# Designing a minibinder against a Bacteroidota DNA protection protein

The target was the DNA starvation/stationary phase protection protein from Bacteroidota.

Target sequence: MNYLGLSRKEMAKTVDLLNDLLSNYHIYYQNLRNYHWNVEGKAFFDLHEQFEALYDDAKLKIDEIAERILTLRLRPVSKMSAYLERAEIKEAEITTNEMAMAETVLDNHRVLIANMREVIRAAGKVEDEGTIDMIGGFLGSLEKASWMLDAWHARKEAHATA

Starting binder: SSKDKKRIAKLKKKLEKLEKRFETASSVEDLDKLFAEMYDLFKEIESTKDKKEGDKLWDRAFVLKVKIYMKFLKVESASSSSSSSDDDDDDDDD

All structures here were predicted, and every binding outcome was computed from their interfaces rather than measured.

The first variant made two mutations in the binder's third helix, K65→A and M70→K. The starting design had no reliable placement on the target, so neither old residue had a clear partner. Here the pair raised predicted binding greatly, and the variant became the best design so far. K70 lay against target A53, while A65 only grazed target M148. Removing a long, charged side chain beside that methionine may have let the helix settle, though either mutation could have driven the gain.

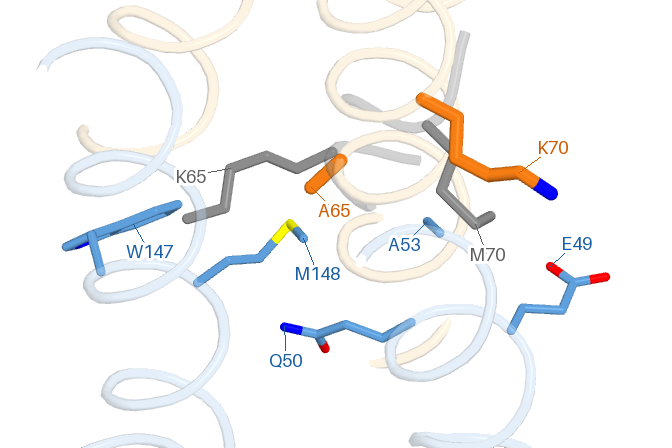
K65→A and M70→K near target E49, A53 and M148, with old side chains in gray, new ones in orange and target residues in blue. Throughout, dashed lines are the polar contacts of just the one model drawn; the discussion ignores those that don't recur across predictions.

Next came D32→H in the second helix and Y69→V in the third. D32 had formed a salt bridge with target K144, and Y69 had nestled among target L54, K144, A145 and M148. The predicted call: far worse. H32 hydrogen-bonded to K144, and V69 reached only A145 and M148. Losing a charge pair and shrinking a well-packed ring were both plausible costs.

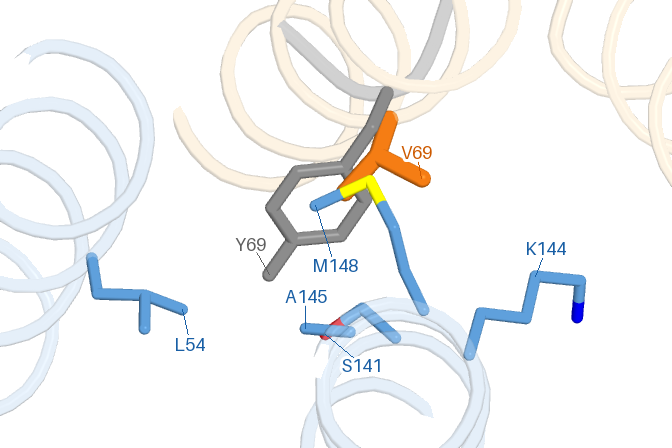
Y69→V beside target L54, K144, A145 and M148.

Another variant paired Y69→V with D55→Q, replacing a third-helix aspartate that had a salt bridge to target R155 and a hydrogen bond to target H159. The binder was modelled as far looser than the best design so far. Q55 hydrogen-bonded to both residues, and V69 again fell short of target L54 and K144. Binder F35 also lost target M148, while new polar links from binder E46 to target R155 and binder S80 to target E64 did not compensate. The shared valine was a suspect in both large drops, but was never tested alone.

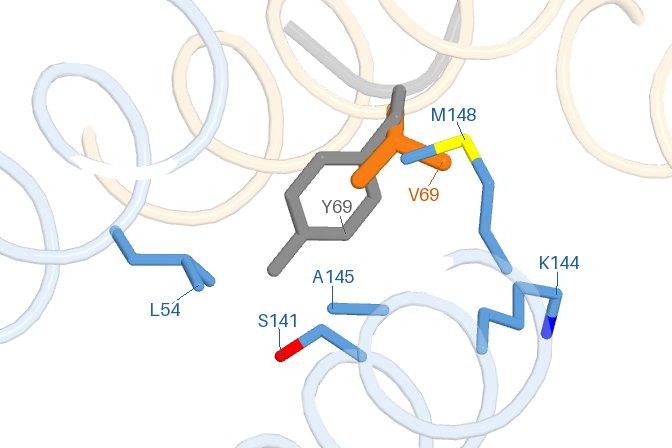
Y69→V with target L54, S141, K144, A145 and M148.

D55→N was then combined with S77→I. Both sat in the third helix, where D55 had held target R155 and H159, and S77 had brushed target L60. With these mutations, affinity was expected to decrease. N55 hydrogen-bonded to both partners and I77 rested against L60, which suggested that extra hydrophobic contact could not replace the negative charge facing R155.

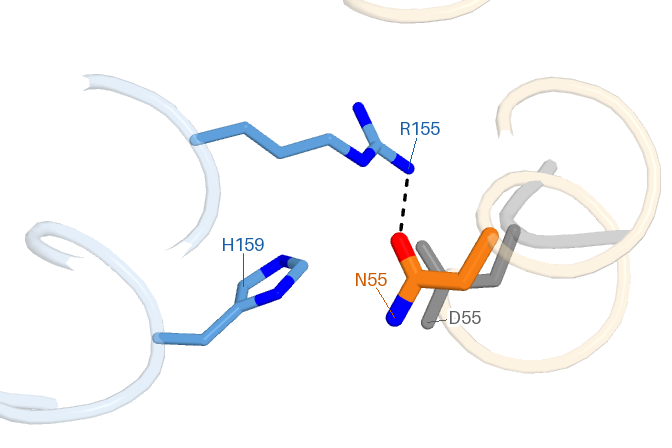
D55→N beside target R155 and H159.

The next pair, also in the third helix, was W58→Y and S77→M. W58 had leaned on target W152 and R155, while S77 lay at the edge of target L60. Once both were introduced, the predicted interaction weakened. Y58 kept those partners and hydrogen-bonded to the backbone of target A151 and W152, while M77 only skimmed target L60 and E64. Binder Y69 gained target A53, but binder F35 lost target M148. Tryptophan's broader ring may have fitted better, although the methionine could also have been responsible.

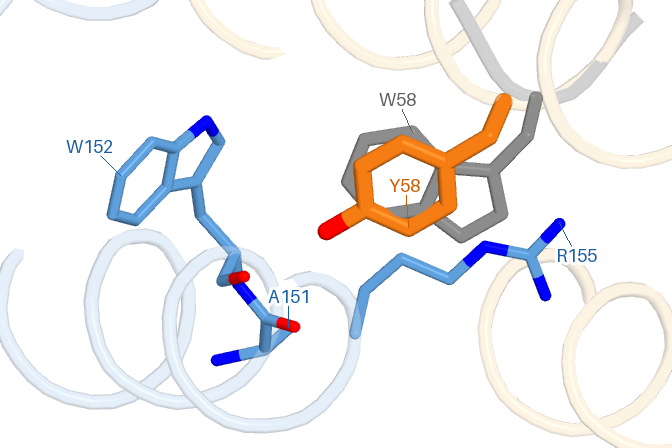
W58→Y beside target A151, W152 and R155.

F62→Y and F72→H made two third-helix rings more polar. F62 had touched target D46, M148 and W152, and F72 had covered target S141 and K144. In terms of predicted binding, the variant was inferior to the best design so far. Y62 hydrogen-bonded to target Q50 and the M148 backbone, and H72 traded its packing for a hydrogen bond to K144. Binder D59 gained a salt bridge to target K156, while binder F42 lost target W147. The added polar bonds apparently did not repay the lost nonpolar contact.

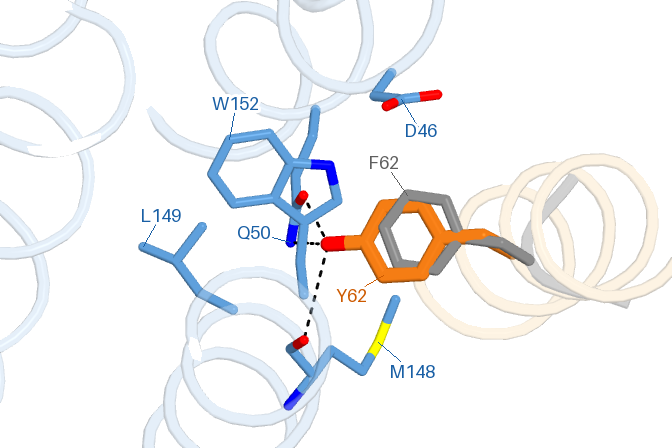
F62→Y among target D46, Q50, M148 and W152.

F72→P came with E76→R, one turn along the helix. F72 had lain over target S141 and K144, and E76 had made only glancing contact with target K61, G137 and S141. Here the mutations lowered computed binding. R76 formed salt bridges with target D57 and E64, but P72 had no lasting contact, and the binder shifted. Its Y69 lost target K144 and gained A53, and its K70 paired with target E52. Proline, which removes the aromatic ring and tends to disrupt helices, was a likely cause.

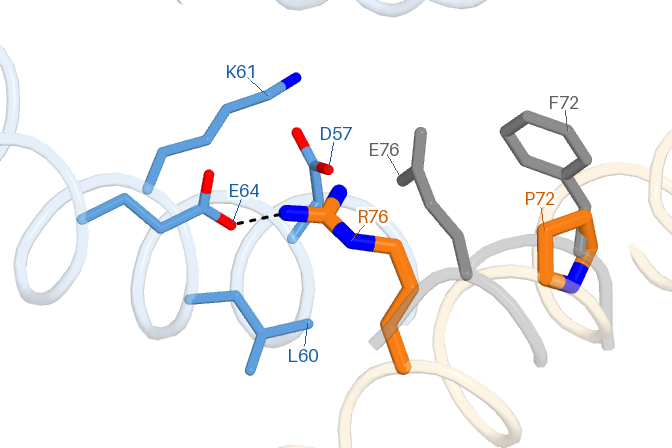
F72→P and E76→R with target D57, L60, K61 and E64, the old binder overlaid on the new pose.

F62→Y returned alongside S80→K. F62 had sat against target D46, M148 and W152, while S80, farther along the third helix, had just reached target E64. The predicted call: about the same, and neither mutation was kept. Y62 exchanged M148 for packing and a hydrogen bond with target Q50, K80 hardly engaged E64, and binder D59 again paired with target K156. Tyrosine thus seemed tolerable at 62, pointing to F72→H as the likelier problem in the earlier pair.

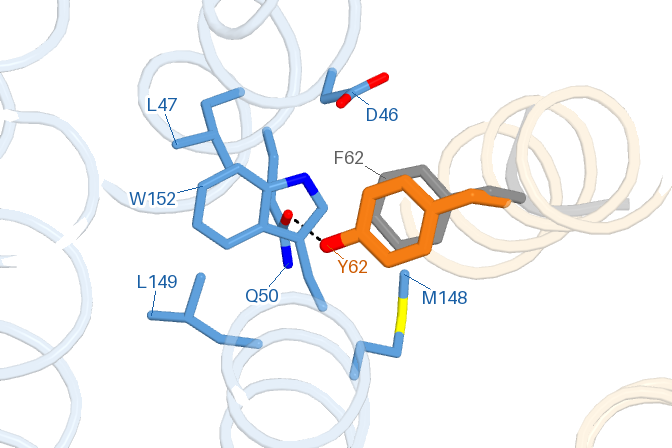
F62→Y with target D46, L47, Q50, M148 and W152.

Y39→K alone replaced a second-helix tyrosine that had rested on target W147. The binder was predicted to be tighter, and it became the best design so far. K39 lay against the same tryptophan, so the contacts did not explain the gain. Lysine can stretch its carbon chain along an aromatic ring and offer its positive charge to the ring face, which may have helped.

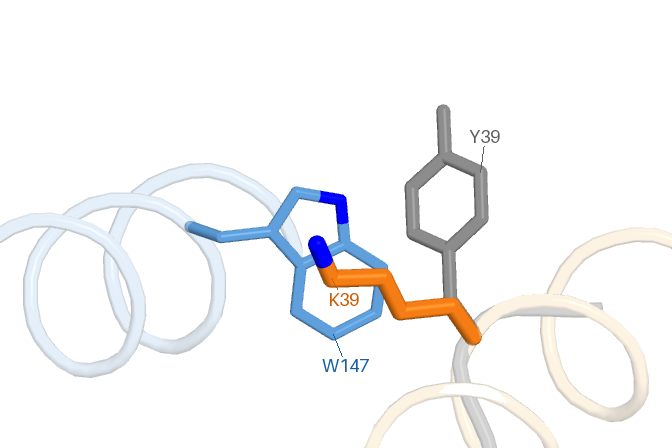
Y39→K beside target W147.

On that background, D32→Q changed the aspartate paired with target K144 into a neutral amide. With this mutation, affinity was expected to fall. Q32 scarcely met the lysine, although binder Y69 gained a hydrogen bond to the backbone of target S141. As the only mutation, it gave more direct evidence that the salt bridge mattered.

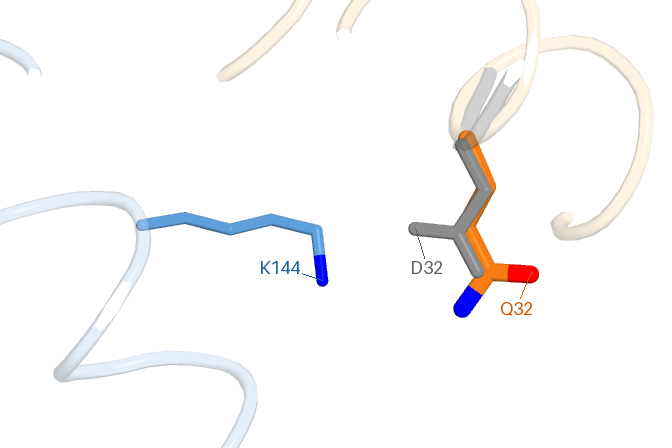
D32→Q beside target K144.

D32→Y put an aromatic ring in place of the same partner of target K144. Once it was introduced, the modelled interaction weakened sharply. Y32 both hydrogen-bonded to the lysine and lay against it, so contact alone was evidently not enough. Histidine, glutamine and tyrosine all lacked aspartate's negative charge and compact size, probably the features this position needed.

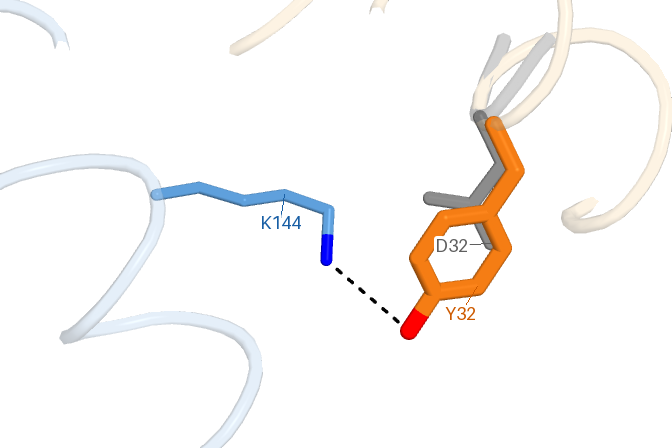
D32→Y beside target K144.

The next variant carried F42→Y and D55→E. F42, in the second helix, had touched target W147, and D55 had engaged target R155 and H159. For binding the target, the prediction put this pair below the best design so far. Y42 kept W147 and added target A151, but E55 merely rested against H159, without the salt bridge or hydrogen bond. Since glutamate kept the charge, length may also have mattered at 55, though Y42 could have shared the blame.

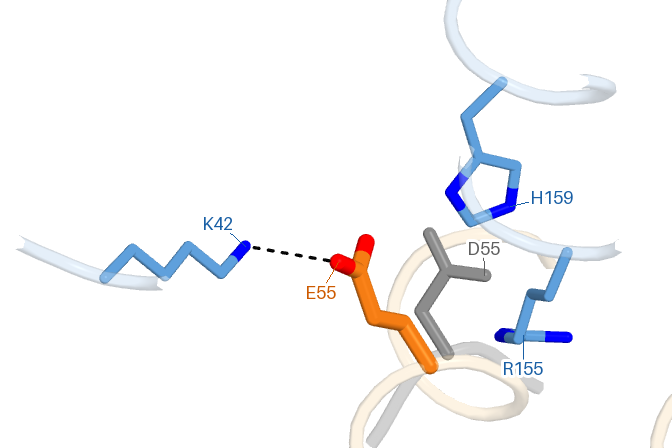
D55→E with target K42, R155 and H159.

K39→A and A65→G shortened two side chains. K39 had lain along target W147, and A65 had lightly touched target M148. Here the mutations reduced predicted binding. Both new residues kept the same partners, leaving no obvious explanation in the contacts. Alanine may have offered the tryptophan less than lysine did, or glycine may have loosened the third helix.

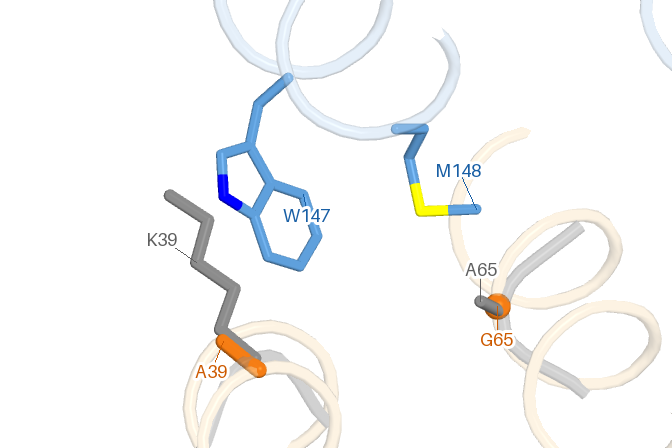
K39→A and A65→G near target W147 and M148.

F42→N and E46→N placed two asparagines in the second helix. F42 had leaned on target W147, while E46 had no consistent partner. The predicted call: better, making this the best design so far. N42 still met W147 and N46 stayed unengaged, so the contacts did not reveal why. A smaller neighbor might have suited W147, or removing the charge at 46 might have helped.

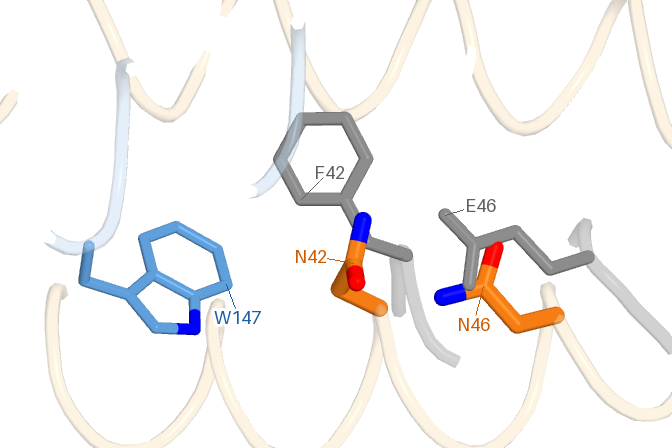
F42→N and E46→N near target W147.

V63→S changed a third-helix valine that had no stable contact with the target. The binder was computed to be looser than the best design so far. S63 made no lasting contact either, so the effect was presumably indirect, perhaps through the binder's own packing.

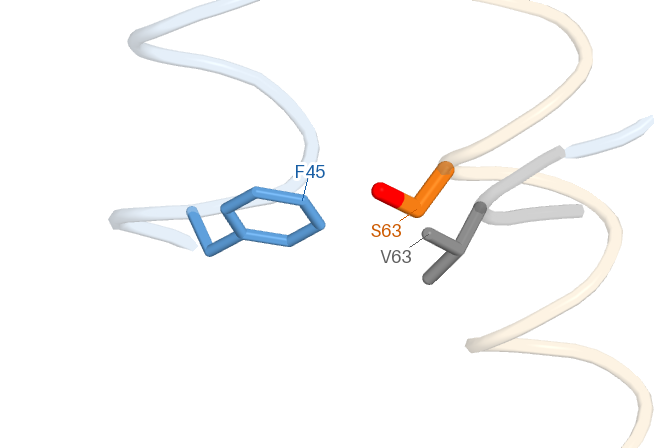
V63→S with target F45.

The best design overall carried Y39→K, F42→N, E46→N, K65→A and M70→K. It had a confidently modelled interface and was predicted to bind far better than the start.

Final binder: SSKDKKRIAKLKKKLEKLEKRFETASSVEDLDKLFAEMKDLNKEINSTKDKKEGDKLWDRAFVLAVKIYKKFLKVESASSSSSSSDDDDDDDDD

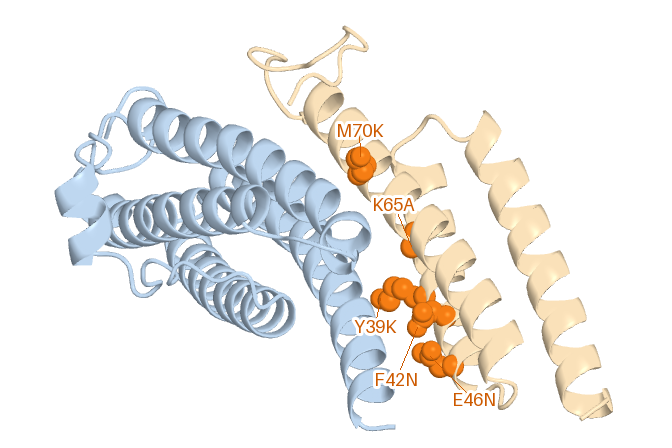
The final complex, with the target in pale blue, the binder in pale orange and side chains that differ from the start as orange spheres.

The predictions favored a binder with a largely aromatic core on its second and third helices. Binder F35, F62, V66 and Y69 surrounded target M148, while binder W58 covered target A151 and R155, and binder F72 covered target S141 and K144. Around that core they favored short acidic side chains, with binder D32 facing target K144 and binder D55 facing target R155 and H159. In the final model, binder D59 also paired with R155, and binder K70 with target E49. Alanine at 65 with lysine at 70 was favored as a pair, as were asparagines at 42 and 46, and lysine at 39 suited target W147.

The predictions disfavored replacing binder D32 or putting serine at 63. With less certainty, because the mutations came in pairs, they also argued against changing D55, shrinking Y69, giving up W58 or F72, and placing glycine or proline in the third helix. New hydrogen bonds generally did not make up for a lost salt bridge or lost aromatic packing.